# Mutating a minibinder against ribosomal protein bL25

The surface this binder covered on large ribosomal subunit protein bL25, from a Bacteroidales bacterium, was a stretch of hydrophobic strands and loops bordered by charged side chains. All structures and outcomes here are model predictions, untested by experiment.

Target sequence: MKSVTIKGATRIVPELSSQRGKALKELRKQDLVPCVLYGGKEVYHLTIPVSELRQIIYTPLVYVVDINIDGKETINTLMKEIQFHPVTDNILHVDFYEINEEKPIQVRIPVVLEGLAEGIRLGGKLNFQSRRLMVKGFYKNIPETINIDISGMLVGDSIHVGDIETEGYSIIEPKEKVVCSINAARTTITADEEDLLDEEEEGEGESEENASAEE

Starting binder, 68 residues: SPEEEFLEELEKKAKKIKEKYYKPGKKEEGKEEFEIFLESYGFFPEKPSRVNKKLRKEMLEIYDKYFN

Predicted structure:
């Protein structure tokens, strides 16, 4: 995985809950995002400018984030979770996990489809259901992306998680989970798809912060 | 920078796809293949995106340069 260095500053979290809201409003006025860094010997509470975070949040790849704390020490981390404001899309909070090369890590990495399926040339439609997959492995064995060649797929074909070859890491999603498929033209199945999509998309699309970060 | 490295890789991919579909009747297939590749990164030309506005503009320039 590629690395990016960003600057962070130690934050003192108020002990009184009544003071935390005021402190958070002050941070937002200064375009600072409260962050937590955990997974190592200590837990760090940090602030990071929004401008520093843009390089890793609003780009399509997953990075190793080398956080330089107060200009002193640098800790290798993975961005674990991002909280966005549901209306303004402002970054509210970021979780970072410290990398230990002797421990396996879990990270959600993007799936990249390569090629143009034969089924699509014949009038089929790509259904890309799993844009990211959770993987587990040692840091240096985890790829930047999971590349899948779809050139040979015909109408009615699907690729499941179990069909993906991995080396040095494992995909911890259910093996039967569909990654992508080539479906028949919409006009033959439109009614069934509309019924399912209306209920499931609202629940799934809104609840997953990873999907929001990728948009 | 991470953005510059990504754009360099993206442009290399666009060139490869354009060369794969160099014949006049194949231009739309190349465009579609590259759109599928872009969609893997959550890029949606017609929709708002949380991809950095500057990066989005540069990605669109690459798309237009090779496929429009």
């Amino acid at each position: 995985m590629k690395s990016v260095t960003i600057k962070g500053a130690t934050r003192i979290v108020p002990e009184l809950s009544s003071q935390r809201g005021k402190a958070l409003k002050e941070l937002r006025k200064q375009d600072l995002v409260p962050c937590v860094l955990y997974g190592g010997k200590e837990v760090y509470h940090l602030t990071i400018p929004v401008s520093e975070l843009r390089q890793i949040i609003y780009t399509p790849l997953v990075y190793v984030v080398d956080i330089n704390i107060d200009g002193k020490e640098t800790i290798n981390t993975l961005m674990k979770e991002i909280q966005f404001h549901p209306v303004t899309d402002n970054i509210l909070h970021v979780d970072f996990y410290e990398i230990n090369e002797e421990k396996p890590i879990q990270v959600r990495i993007p799936v990249v489809l390569e090629g143009l399926a034969e089924g699509i040339r014949l009038g089929g439609k790509l259904n890309f259901q799993s844009r990211r997959l959770m993987v587990k492995g040692f840091y240096k064995n985890i790829p930047e992306t999971i590349n899948i060649d779809i050139s040979g797929m015909l109408v009615g074909d699907s690729i499941h998680v179990g069909d993906i070859e991995t080396e040095g890491y494992s995909i911890i999603e259910p093996k039967e989970k569909v990654v992508c498929s080539i479906n028949a033209a919409r006009t033959t199945i439109t009614a069934d798809e509309e019924d399912l999509l209306d209920e499931e998309e609202e629940g799934e699309g809104e609840s997953e912060e990873n999907a929001s970060a990728e948009e | 920078s991470p953005e510059e490295e990504f754009l360099e890789e993206l442009e290399k991919k666009a060139k490869k796809i354009k060369e794969k579909y160099y014949k006049p009747g194949k231009k739309e297939e190349g465009k579609e293949e590259f759109e599928i590749f872009l969609e893997s990164y959550g890029f949606f030309p017609e929709k708002p995106s949380r991809v950095n506005k500057k990066l989005r503009k540069e990605m669109l320039e690459i798309y237009d340069k090779y496929f429009n």

The binder's first helix laid F6 against target P60 and L61. Its second ran along target V112 to L116, with salt bridges from E29 to target R121 and from E39 to target R131. Each mutant was made from, and compared with, the working design, the best one so far.

## F6P and F37L

F6P with F37L ranked far lower than the start, with no reliable binding pose. Proline may have disrupted the first helix, while leucine removed the ring that met target V112.

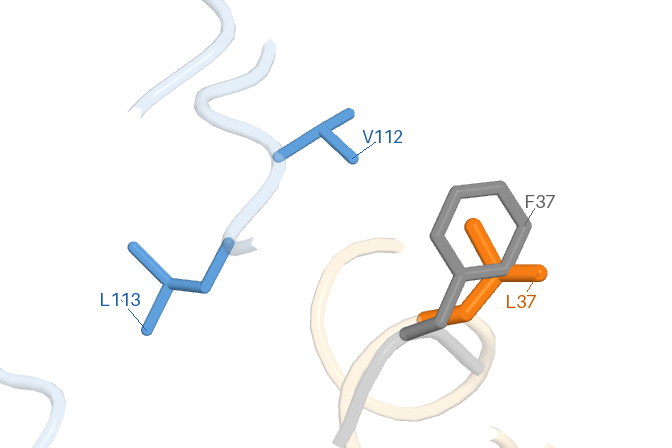
F37L near target V112 and L113, overlaid on the earlier pose, with the old side chain gray, the new one orange and target residues blue. In every panel, a dashed line is a polar contact in that particular model; the text counts only contacts that most of the models share.

## G42P and V51E

G42P and V51E were predicted to impair binding severely, and the pose became uncertain. G42 had no stable contact and V51 only grazed target Y58, so contacts explain little. Proline may have strained the binder's loop.

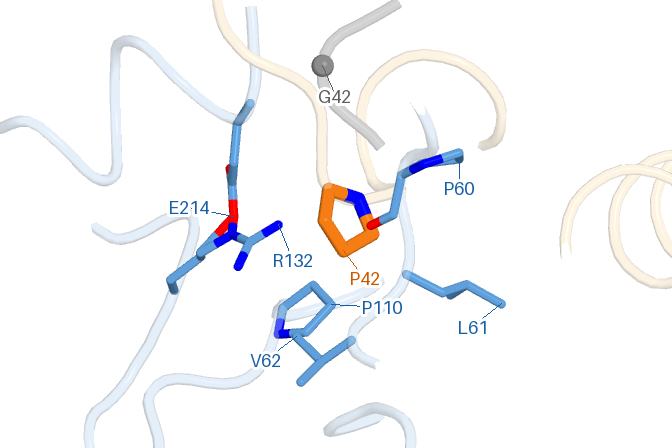
G42P overlaid on the earlier pose, near target P60, L61 and P110.

## E9Q and S40N

The E9Q, S40N mutant scored below the working design. Q9 stayed peripheral, and N40 kept serine's hydrogen bond to the backbone of target L113. Nearby, Y41 lost target V112, perhaps because asparagine needed more room.

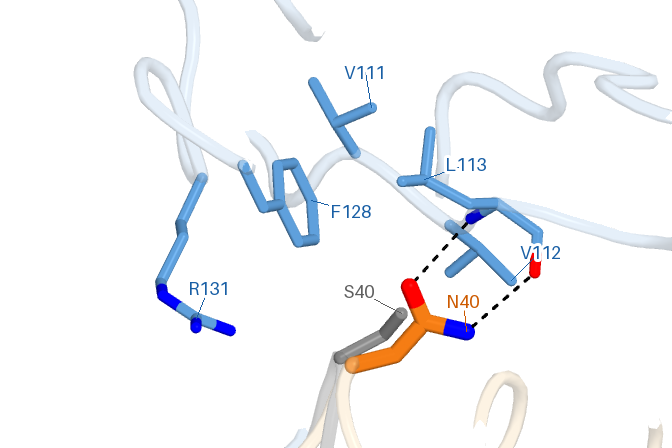
S40N with target V112, L113 and F128.

## E29S and R50L

E29S plus R50L came out far behind in the prediction, without a dependable pose. Both removed charges that had formed salt bridges, E29 with target R121 and R50 with target D89, though either mutation could have been responsible.

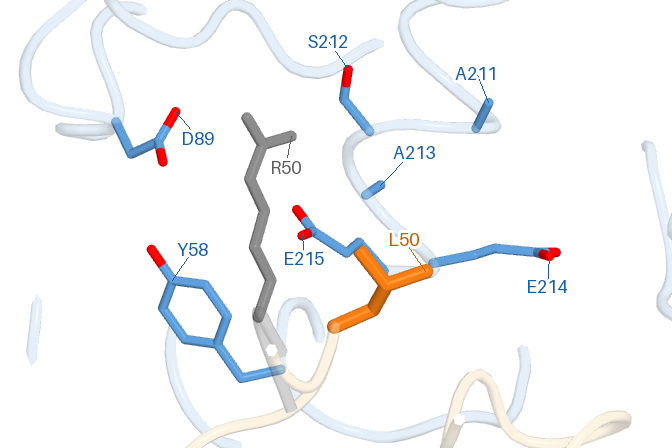
R50L overlaid on the earlier pose, near target Y58 and D89.

## P2I and E29W

P2I and E29W left the ranking about level and were not kept. I2 added contact with target K2 and S3. W29 lay against target L116 and R121 without the salt bridge, suggesting that this charge pair was replaceable.

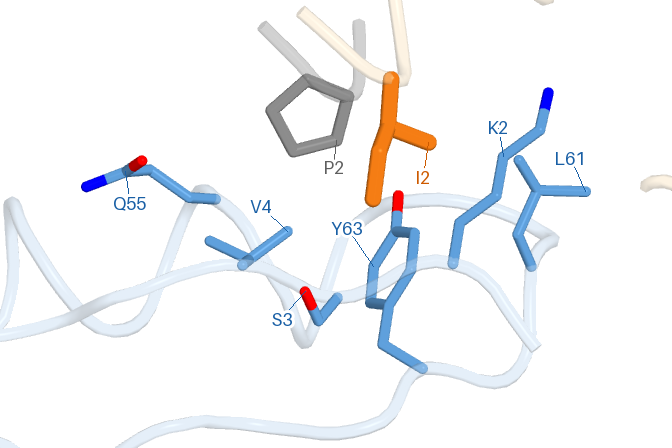
P2I with target K2, S3, V4 and Y63.

## E39Q and R50K

With E39Q and R50K, the binder was predicted to bind worse, and it shifted position. Neutral Q39 kept a backbone hydrogen bond to target R131 but lost the salt bridge. K50, though still positive, lost target D89 and F84.

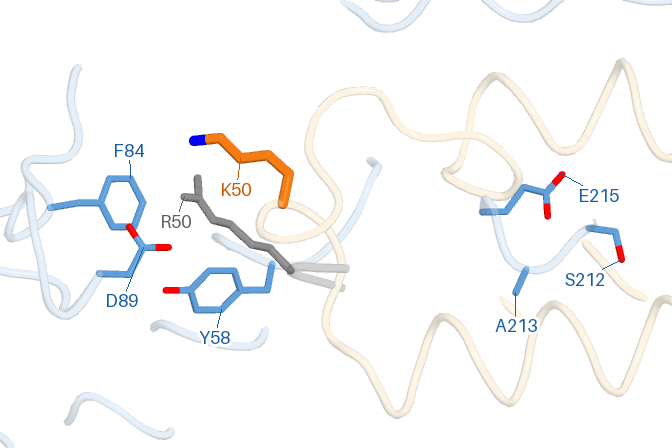
R50K with target Y58, F84 and D89.

## E5K and Y41L

E5K with Y41L scored far below the working design. Position 5 only brushed target K2 before and after. Tyrosine had spanned target P60 and V112, whereas leucine merely grazed P60 and L61 in a shifted pose, probably lacking the reach.

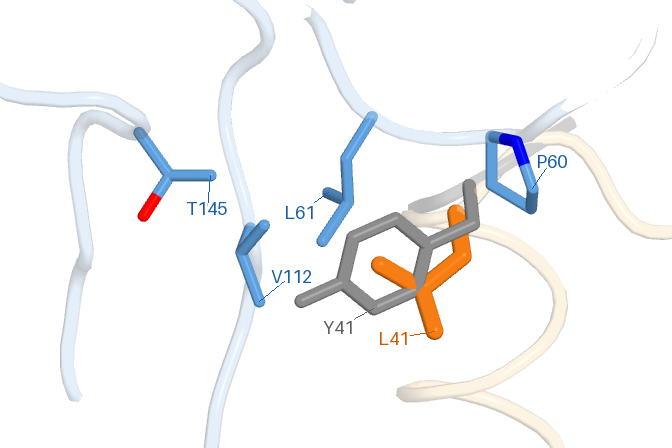
Y41L with target P60, L61 and V112.

## E9L and E33R

The E9L, E33R mutant ranked much lower and could not be placed reliably. E9 had been marginal, but E33 had rested against target G115 and L116, where a long, positive arginine may have fitted poorly.

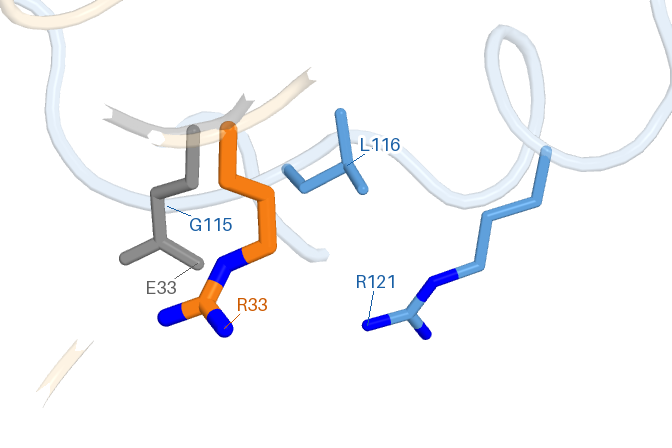
E33R overlaid on the earlier pose, near target G115, L116 and R121.

## E3V and L10V

E3V and L10V were predicted to improve binding, and this mutant became the working design. E3 had made no lasting contact, but V3 settled against target Q55 and T59, plausibly a good spot for a compact nonpolar group. V10 stayed off the target, so any effect was probably indirect. Elsewhere, binder V51 and K54 gained target Y58, while K13 lost its salt bridge to target E114.

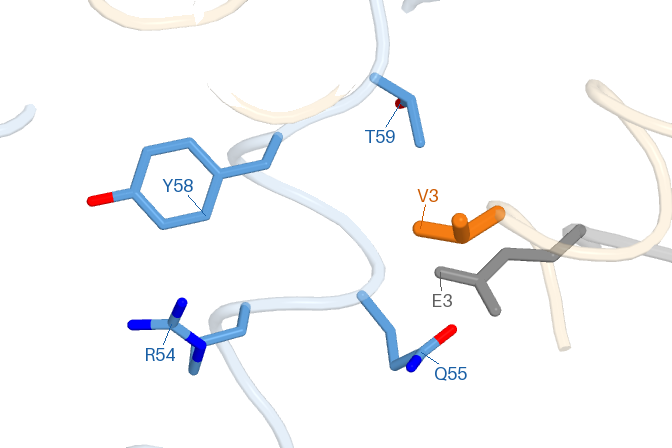
E3V with target Q55, Y58 and T59.

## F6L and R50L

F6L plus R50L fell far below the new working design, with no trustworthy pose. Leucine replaced both the ring over target P60 and L61 and the arginine paired with target D89. Each position had now featured in steep drops, but never alone.

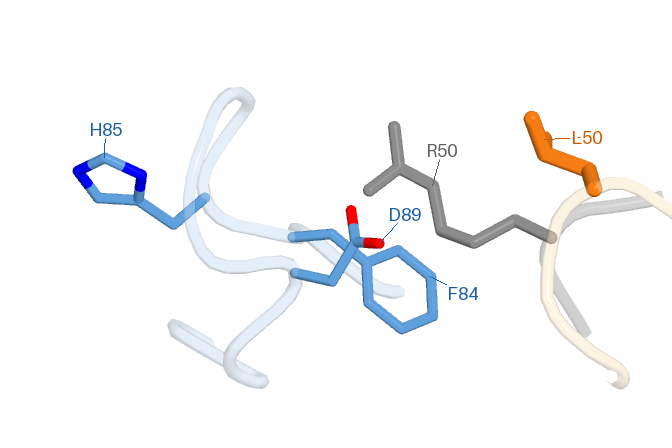
R50L overlaid on the earlier pose, near target F84, H85 and D89.

## E39T and S40V

The E39T, S40V mutant was predicted to bind much worse. T39 lost the salt bridge to target R131. V40 touched target P110, V111 and V112, but had no hydroxyl for the backbone of L113. Added nonpolar contact apparently could not replace these polar links.

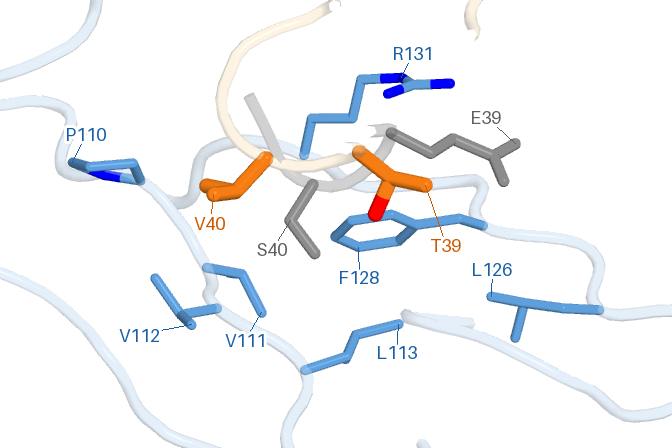
S40V and E39T with target V112, L113, F128 and R131.

## E5D and E32W

E5D and E32W came out far behind in the prediction, leaving the pose unresolved. E5 had no consistent contact, while E32 had leaned on target L116. Tryptophan may have been too bulky, or aspartate may have weakened the first helix.

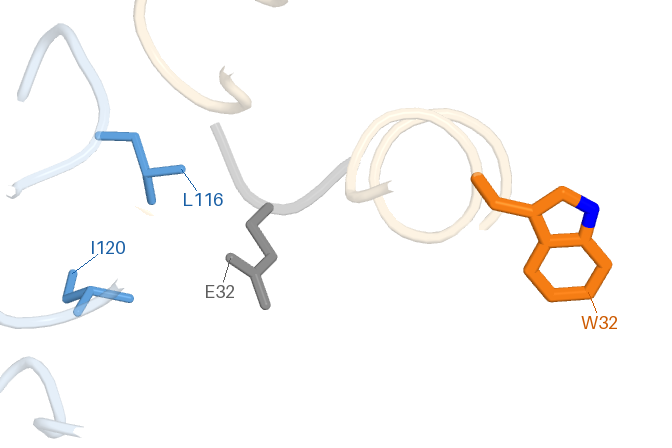
E32W overlaid on the earlier pose, near target L116 and I120.

## F37M and L55F

F37M with L55F ranked lower. F55 made fuller contact with target Y58 than leucine had, but flexible M37 only skimmed target V112. Losing the ring at 37 may have outweighed that gain.

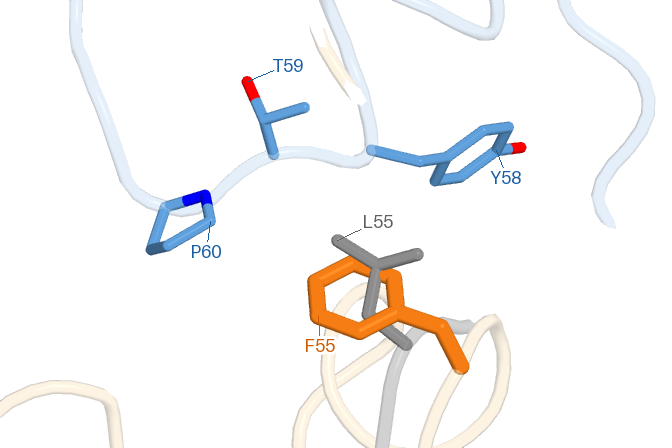
L55F with target Y58, T59 and P60.

## E5N and E33D

E5N and E33D scored far below the working design and gave no convincing pose. Aspartate shortened the side chain that had met target G115. Both new residues also suit helices less well than glutamate, a possible cause.

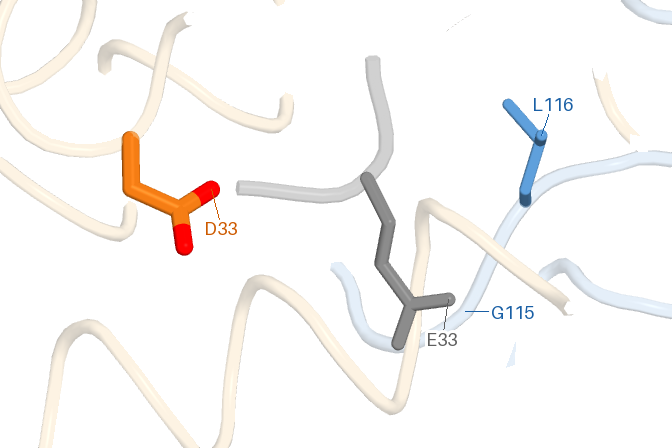
E33D overlaid on the earlier pose, near target G115 and L116.

## K16E and F37Y

K16E with F37Y came out ahead in the prediction and was carried forward. Y37 kept an aromatic ring against target V112, and position 16 remained off the interface. Binder K13 regained its salt bridge to target E114, which may have helped, though neither mutation can be credited alone.

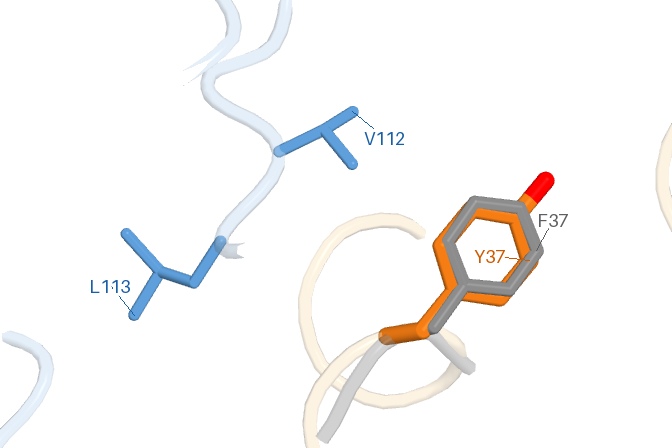
F37Y with target V112 and L113.

## E9M and R50K

E9M and R50K scored about the same as the working design, which stayed in place. M9 just brushed target L61. R50 no longer had a stable contact to lose, and K50 sat near the similarly charged target R131.

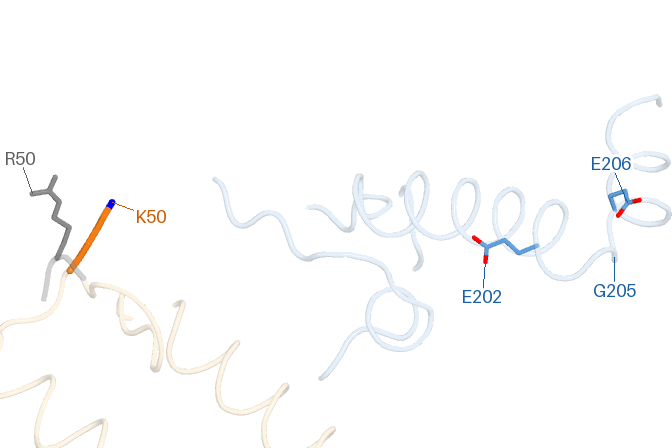
R50K with target E202, G205 and E206.

## What this target wants

The best design carried E3V, L10V, K16E and F37Y. It ranked far above the start, with a confidently predicted interface.

Final binder: SPVEEFLEEVEKKAKEIKEKYYKPGKKEEGKEEFEIYLESYGFFPEKPSRVNKKLRKEMLEIYDKYFN

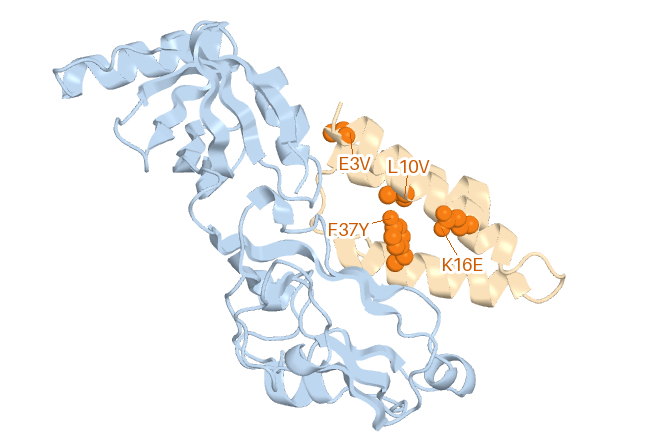
The final complex, with the target pale blue, the binder pale orange and side chains that differ from the start as orange spheres.

Mutations came in pairs, so lessons about single positions are inferences. The predictions favor aromatic rings at binder positions 6, 37 and 41, covering target P60, L61 and V112. Around them, they favor valine at 3 against target Q55 and T59, and I36 against target L113 and L126.

Among polar contacts, they favor a small hydrogen-bond donor, serine, at 40 for the backbone of target L113, and glutamate at 39 for target R131. The best design also paired K13 with target E114 and kept glutamates at 32 and 33 beside target L116 and G115. The starting salt bridges from E29 and R50 appeared dispensable, as it had neither.

The predictions argue against removing the aromatic rings, enlarging S40, neutralizing E39, replacing E33 with arginine or aspartate, and putting proline at 6 or 42.